A tyrosine, able both to pack with its ring and to hydrogen-bond with its hydroxyl, sat on a helix in the binding site of the target, a BolA-like protein from Gammaproteobacteria.

Target sequence: MYSPEAVRELIVAALPDADVKIVSDDGVHFAGRIVSESFEGKPPVKRQMMVYAALGELMGNEIHALTMKTWTPDEFASVS

Starting minibinder, 78 residues: QSLAELRAEIQRLVRRMRRLLRRLRRVPGREEDVEGFEETAEIFENWPEVYPNGTADQLREVRKGVQILIMMLERALQ

Predicted structure:
């Protein structure tokens, strides 16, 4: 089992500017919202890979599933 | 490995990903998992529009992403 806070901390370590919210009911399936300036100019494929890279080998092992929505701060301001 | 071979490999992986997702849709009670996986699958499936002239490194990154999603789908089906 892995905590949402531990997942959040790994993402922030790789994306220090990120505003990250992670939830999980079972400690192995996670849903996330990630807002970062580092996503500017990046297509959704690249944004997903940036997050997967932050989690490294935990993806598919300790973290069985992570679904996430990514935004830049400007994008998030427009929808919130 | 040539770019053509890498593109063909990604296409095969995307087809496998879609087969696994169809299987997961048949499992009662997994609708939220399926919805999340579907959103992610659409992102990676759109790779030809994102990288129409992708470098080998870009295509290898796409391949890795599809492989990760396949691994998650296989786990969900166990």
């Amino acid at each position: 089992m892995y905590s949402p806070e531990a997942v959040r901390e790994l993402i922030v370590a790789a994306l220090p500017d990120a505003d990250v919210k992670i939830v999980s009911d079972d400690g192995v399936h996670f849903a996330g919202r990630i807002v970062s300036e580092s996503f500017e100019g990046k297509p959704p494929v690249k944004r997903q890979m940036m997050v997967y890279a932050a989690l490294g080998e935990l993806m598919g092992n300790e973290i069985h599933a992570l679904t996430m929505k990514t935004w830049t701060p400007d994008e998030f301001a427009s929808v919130s | 490995q040539s770019l053509a071979e890498l593109r063909a490999e990604i296409q095969r992986l995307v087809r496998r990903m879609r087969r696994l997702l169809r299987r997961l849709r048949r499992v009662p009670g997994r609708e939220e998992d399926v919805e999340g996986f579907e959103e992610t699958a659409e992102i990676f499936e759109n790779w030809p529009e994102v990288y129409p002239n992708g470098t080998a490194d870009q295509l290898r990154e796409v391949r890795k992403g599809v492989q990760i999603l396949i691994m998650m789908l296989e786990r969900a089906l166990q």

All structures and binding outcomes here were computed, and none was measured.

The binder met that tyrosine, target Y52, and its surroundings with helix 2 (including positions 32 to 50) and helix 3 (including 58 to 76). Each design added several substitutions to the current lead, the best binder so far, so each outcome belonged to a whole set. Substitutions always refer to the binder, and the residues they contact to the target.

The first design was G36E+F37I+K64Y+G65S. Binder F37 had rested on target A65 and K64 on target M49, while both glycines made only faint contact. The predicted effect was negative. E36 reached target T67, S65 met target Y52, and Y64 hydrogen-bonded to the backbone of target G56, but I37 found no lasting partner. Losing the aromatic ring may have outweighed those gains.

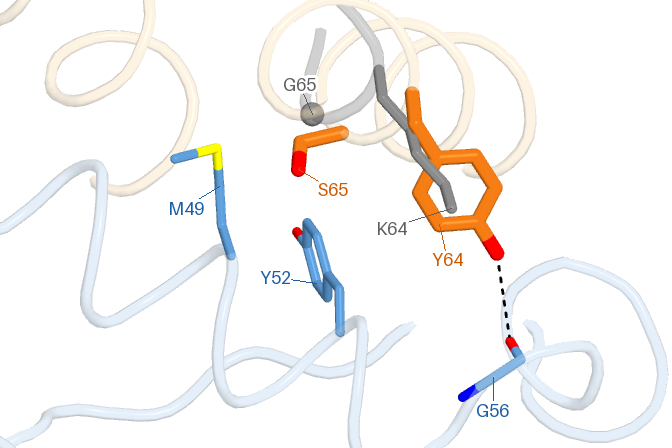
K64Y+G65S near target M49, Y52 and G56, with old side chains gray, new ones orange and target residues blue. In every panel, a dashed line is a polar contact in that particular model; the text goes by what most predictions agree on, which may be fewer bonds.

Next came E39D+L69V+M71R+M72Q. Binder E39 had formed a salt bridge with target K69, L69 had no regular partner, M71 lay on target G60, and M72 covered target M59, H64 and A65. The modelled interface improved, and this became the current lead. D39 kept the bridge, V69 met target Y52, and R71 bonded to the backbone of target M59. Q72 hydrogen-bonded to both target Y52 and the L66 backbone. The new side chains plausibly satisfied polar groups that methionine could only cover.

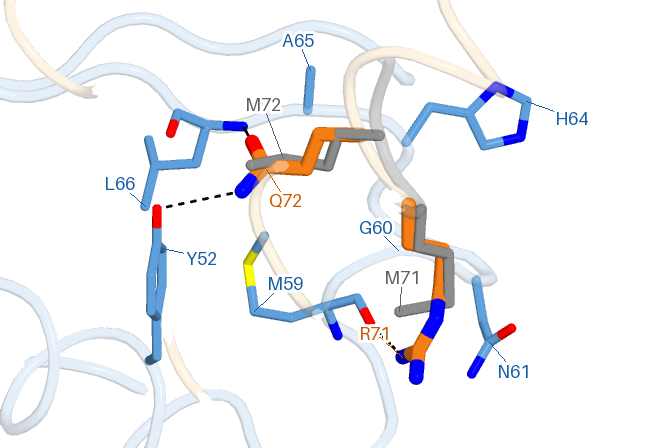
M72Q+M71R beside target Y52, M59, G60 and L66.

R30M+E32A+I43V+F44H changed two peripheral residues and two on the target helix, where binder I43 touched target P44, V45 and Q48, and F44 spanned target V45, Q48, M49 and Y52. It scored far below the current lead. V43 kept its partners, but H44 lost target M49 and Y52, suggesting that a smaller, more polar ring suited this greasy patch poorly.

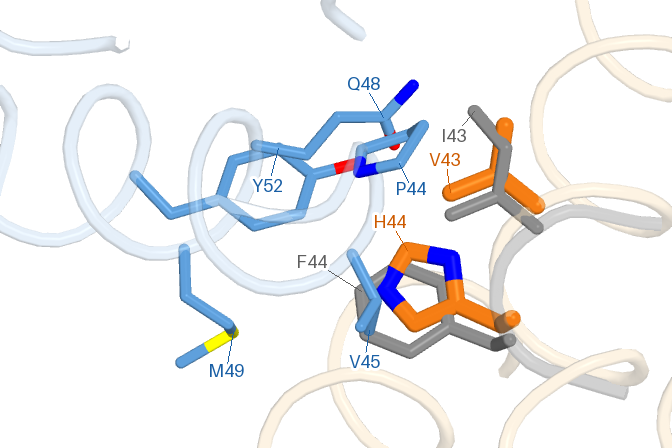
F44H+I43V against target P44, V45, Q48, M49 and Y52.

In F44N+E61K+V62A+R75F, the same phenylalanine changed along with part of helix 3. Binder E61 had paired with target K46, V62 grazed target V45, and R75 engaged target H64 and the G60 backbone. The predicted effect was strongly negative, and the binder could not be placed reliably. Lost ring packing and a lysine facing target K46 were both plausible causes.

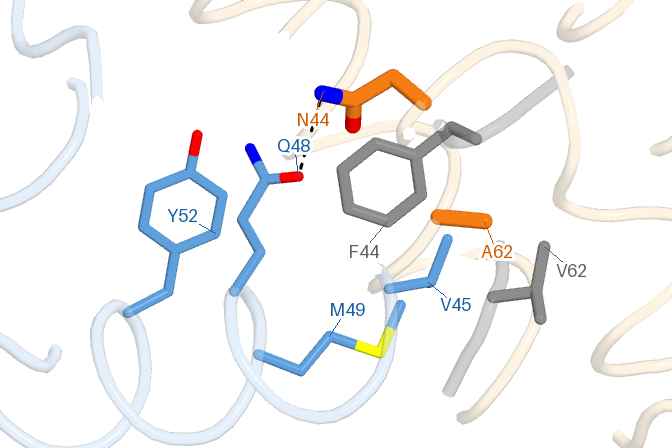
F44N+V62A with target V45, Q48, M49 and Y52.

W47Y+Q58D+A76S involved the margins: binder W47 and Q58 had no consistent partners, and A76 just reached target H29. This design was superior by the score and was carried forward. S76 brushed target H29 and A65, Y47 and D58 stayed out of steady contact, and binder R71 lost its bond to target M59. The contacts did not explain the gain.

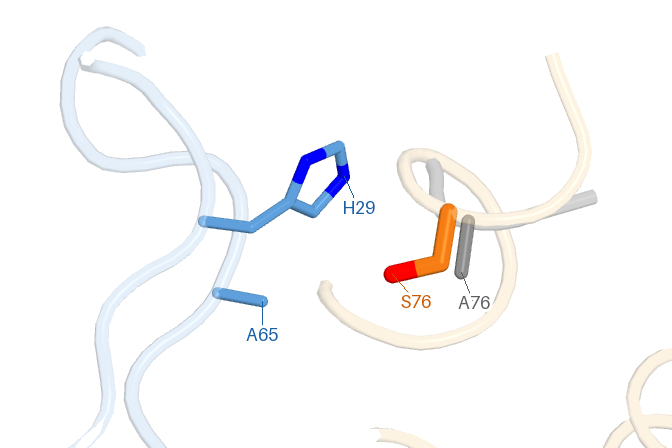
A76S next to target H29 and A65.

R30K+D33N+Q72M+S76H followed. Binder R30, in a loop, and S76 had skimmed target H29, D33 had skimmed target T67, and Q72 held its bonds to target Y52 and L66. The modelled interface deteriorated sharply. H76 gained a hydrogen bond to target H29, but M72 offered only packing, and binder R75 lost its backbone bonds to target G60 and N61. The polar network of helix 3 probably mattered more than the new bond.

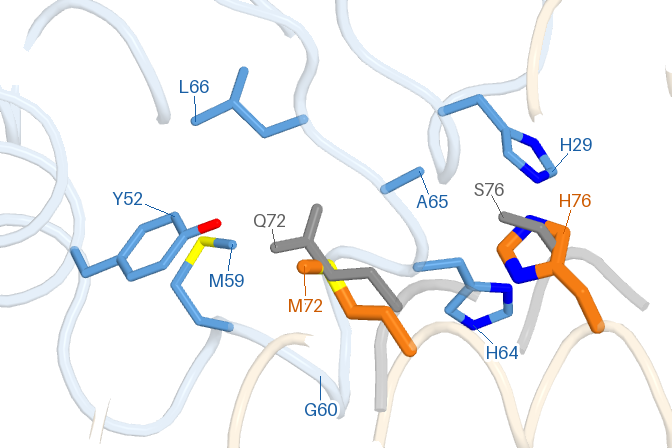
Q72M+S76H among target H29, Y52, H64 and L66.

With I43F+E61W+V62L+V69Q, the residues replaced were binder I43 on target P44, V45 and Q48, E61 on target K46 and M49, and two valines lightly touching target V45 and Y52. The design ranked far below the current lead, with no dependable binding arrangement. Two bulky rings may have crowded the target helix, and tryptophan could not form the salt bridge.

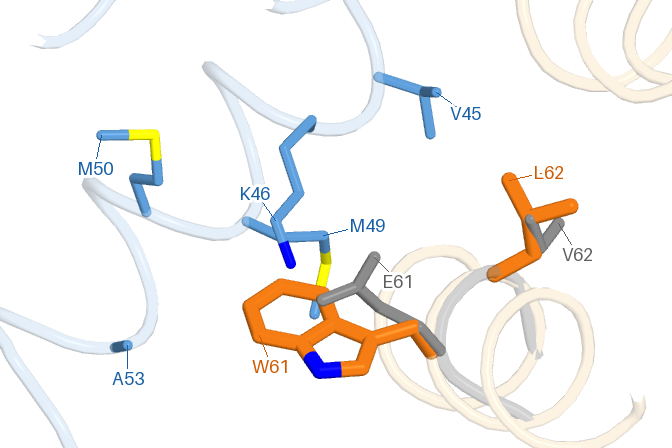
E61W+V62L laid onto the earlier design's pose, near target V45, K46 and M49.

I43V+V50K+R60K shortened that same isoleucine, replaced binder V50 where it lay on target P43, and exchanged an arginine outside the interface. The predicted effect was large and negative. V43 no longer reached target Q48, and K50 made no stable contact. Binder Y47 and Y51 picked up packing nearby, apparently too little to compensate.

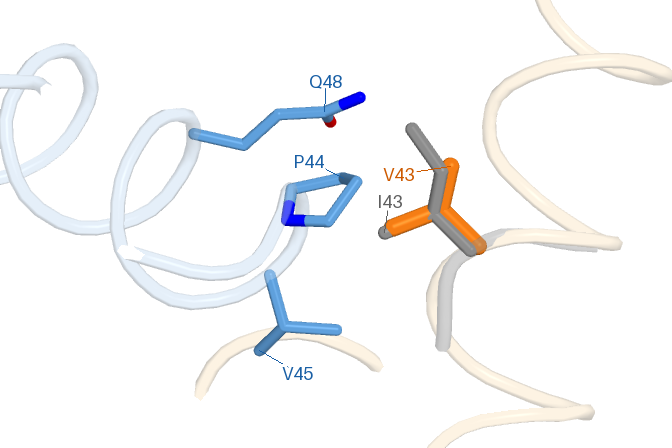
I43V facing target P44, V45 and Q48.

E61D+R71L+S76A lay wholly on helix 3. Binder E61 had bridged to target K46 while leaning on target M49, R71 now hydrogen-bonded to target G60 and N61, and S76 brushed target H29 and A65. The result was much inferior by the score. D61 kept the bridge but left target M49, L71 kept only packing on target G60, and A76 grazed only target H29. Both the acid's reach and the arginine's hydrogen bonds may have counted.

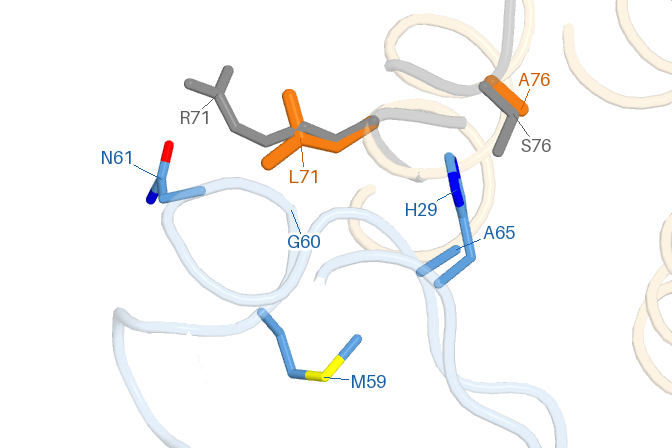
R71L+S76A with target H29, G60, N61 and A65.

The next design was F44H+V50E+I68L+S76T. Binder F44 had spanned the target helix, V50 touched target P43, I68 sat on target Y52 and M59, and S76 was marginal. It scored far lower than the current lead. H44 retained only target V45, E50 shifted to target P44, L68 traded target M59 for M49, and T76 met target H29. As before, histidine covered less than phenylalanine, a likely contributor.

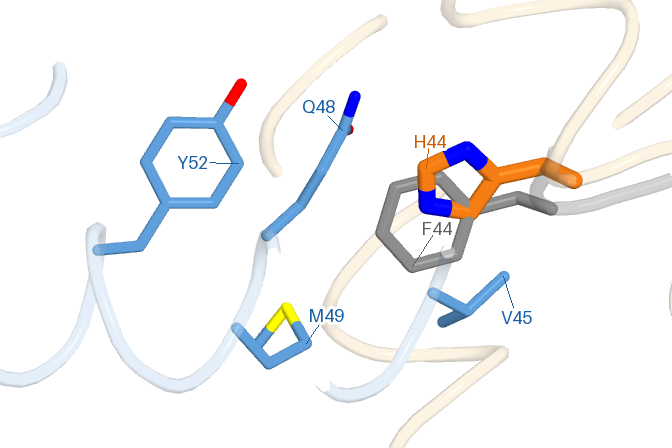
F44H beside target V45, Q48, M49 and Y52.

D33A+F37N+I43L+R71K altered binder D33 near target T67, F37 on target A65 and T67, I43 on the target helix, and R71 on target G60 and N61. The modelled interface deteriorated greatly. A33 and N37 had no steady partners, L43 held only target P44, and K71 made no hydrogen bonds. Binder Q72 also lost its bond to target Y52. Even conservative exchanges shed contacts, perhaps because branching and hydrogen-bond geometry mattered as well as size and charge.

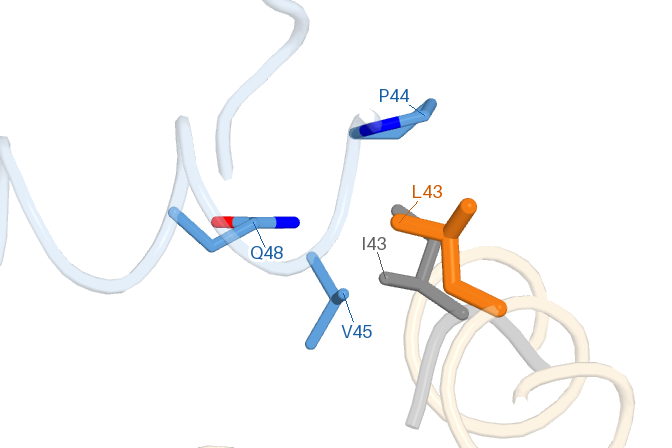
I43L near target P44, V45 and Q48.

In T40N+K64W+Q72Y+S76Y, binder T40 had lightly touched target Q48 and Y52, K64 lay on target M49, Q72 bonded to target Y52 and L66, and S76 bordered target H29. The predicted effect was strongly negative, leaving no trustworthy placement. Three new aromatic side chains on helix 3 may have been too bulky to fit.

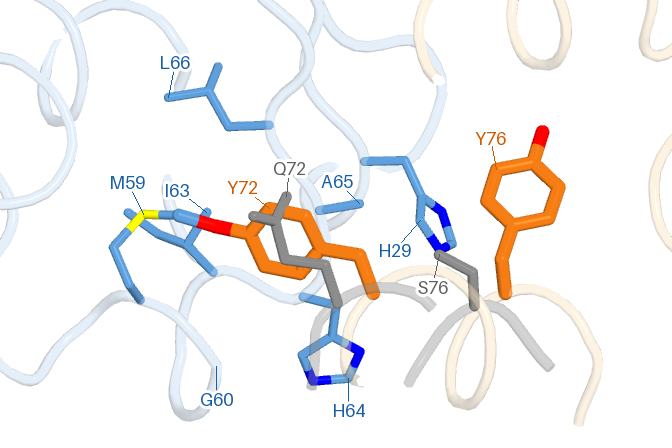
Q72Y+S76Y among target H29, M59, H64 and L66.

F37Y+T40L+I43M+I68M reshaped the packing of binder F37 on the target strand, T40 near target Q48, I43 on the target helix, and I68 on target Y52 and M59. It proved far inferior by the score. Both methionines kept their predecessors' partners, and L40 settled on target Q48. Y37 lost target A65 and binder R75 lost its backbone bond to target N61, modest changes that hardly accounted for so large a drop.

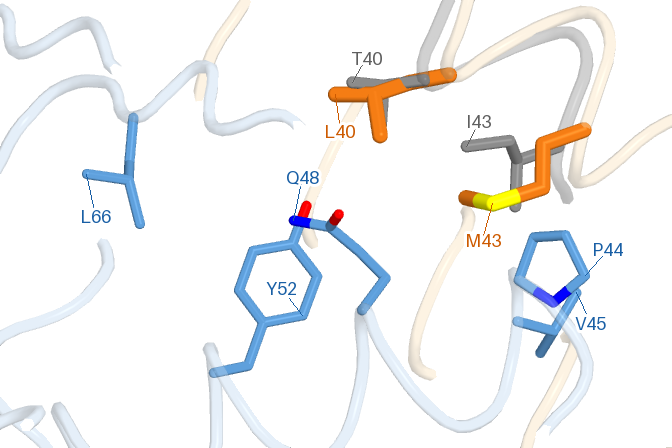
I43M+T40L against target P44, V45, Q48 and Y52.

Then came L3P+D33L+V50Q+K64L. Binder L3, on helix 1, had no target partner, D33 grazed target T67, V50 touched target P43, and K64 lay on target M49. This design scored above the current lead and replaced it. Q50 stretched across target P43, P44 and V45 and hydrogen-bonded to the V45 backbone. L33 found target H29, L64 kept target M49, and P3 remained out of contact. Added contact at both ends of helix 2 was a likely reason.

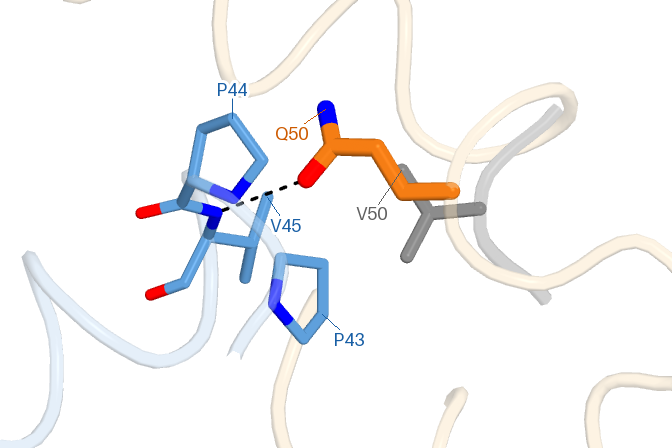
V50Q beside target P43, P44 and V45.

L33D+Q50V+L64K+S76A restored starting residues where the binder touched target H29, the P43 to V45 stretch, M49 and, faintly, A65. The modelled interface deteriorated severely. D33 lost target H29, V50 held only target P43, and binder Y51, in the adjoining loop, left target P43 and V45. K64 still met target M49, so the lost contacts pointed mainly toward positions 33 and 50, without isolating either.

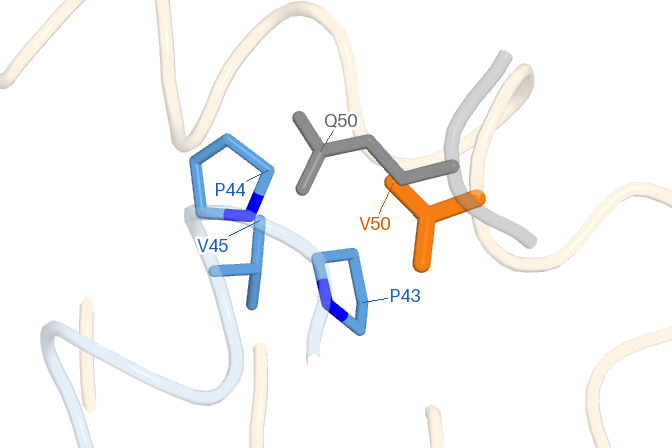
Q50V with target P43, P44 and V45.

L33T+F44S+R75N replaced binder L33 on target H29, F44 on target V45, Q48 and M49, and R75, which hydrogen-bonded to target H64 and the G60 and N61 backbone. The predicted effect was heavily negative. T33 and S44 made only glancing contact, and N75 kept just the bond to target G60 and packing on target H64. Binder Q50 also lost its backbone bond, suggesting that the smaller side chains let the binder shift.

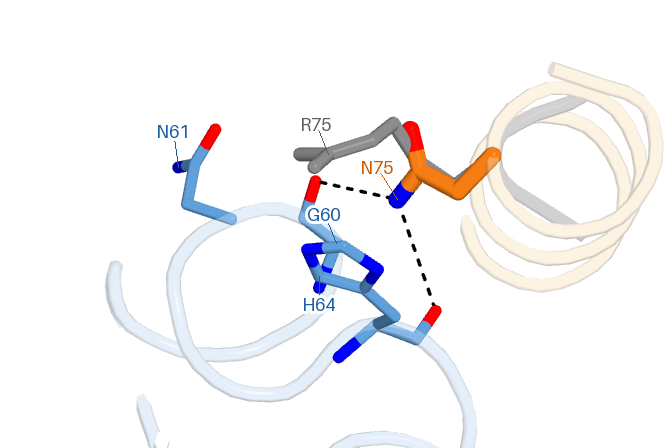
R75N near target G60, N61 and H64.

F44T+E61P+Q72R changed binder F44 on the target helix, E61 at target K46, and Q72 between target Y52 and L66. The design fell far below the current lead, and its position on the target was uncertain. Proline could have distorted helix 3, while threonine lacked the ring's breadth and arginine lacked glutamine's hydrogen-bond acceptor.

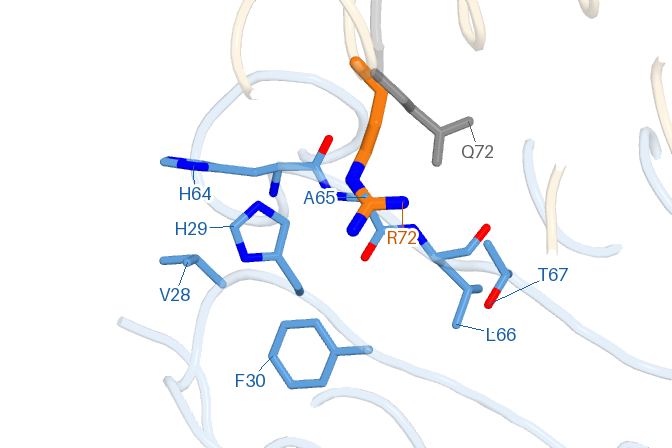
Q72R laid onto the earlier design's pose, near target H29, H64, A65 and L66.

In E61Q+V62N+I68A+V69A, binder E61 had paired with target K46, I68 rested on target Y52, and the valines grazed target V45 and Y52. The outcome was greatly inferior by the score. Q61 lost the salt bridge, both alanines fell away from target Y52, and binder F44 left target Q48 and M49. N62 met target V45 and binder D58 took up a bridge to target K46, which apparently could not offset the thinner central packing.

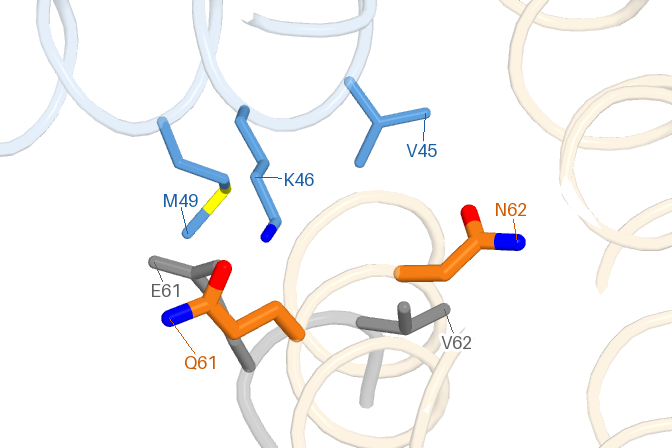
E61Q+V62N facing target V45, K46 and M49.

L33D+G36A+Q50V+E74R revisited binder L33 on target H29 and Q50 on target P43 to V45, along with G36 near target T67 and the noncontacting E74. The predicted effect was negative. A36 gained packing on target T67, but D33 disengaged and V50 lacked the backbone bond, while R74 found no partner. This again suggested that L33, Q50 or both were useful.

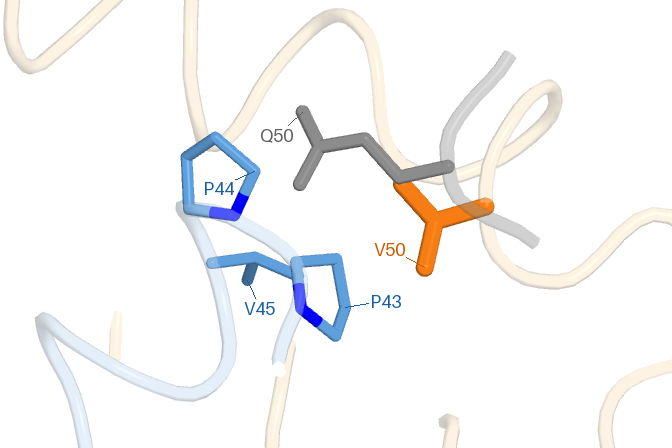
Q50V against target P43, P44 and V45.

The best design therefore combined E39D+L69V+M71R+M72Q, W47Y+Q58D+A76S and L3P+D33L+V50Q+K64L. It scored far above the start, and its interface was predicted with confidence.

Final sequence: QSPAELRAEIQRLVRRMRRLLRRLRRVPGREELVEGFEDTAEIFENYPEQYPNGTADDLREVRLGVQIVIRQLERSLQ

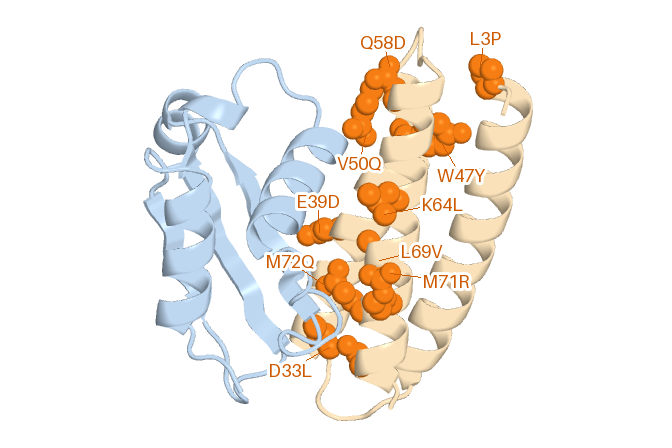
The final complex, with the target pale blue, the binder pale orange and side chains that differ from the start as orange spheres.

For this target, the predictions favored a hydrophobic centre: binder I43 and F44 over target P44, V45, Q48 and M49, with I68 on target Y52 and L64 on target M49. Along the target's strands, they favored binder F37 on target A65 and T67, and L33 on target H29. Two acids met the target's lysines, binder D39 at target K69 and the longer E61 at target K46. Polar side chains with enough reach bonded to exposed backbone: Q50 at target V45, R75 and sometimes R71 at the target loop around G60, and Q72 at target L66, while also bonding to target Y52.

Although no substitution was tested alone, the predictions disfavored designs that put a smaller or polar residue at binder position 44, replaced F37, I43 or I68 even with similar side chains, or shortened, neutralized or reversed the charge of E61. They also disfavored those that removed the hydrogen bonds at positions 50, 71, 72 and 75, or added large aromatic rings to the contact face of helix 3.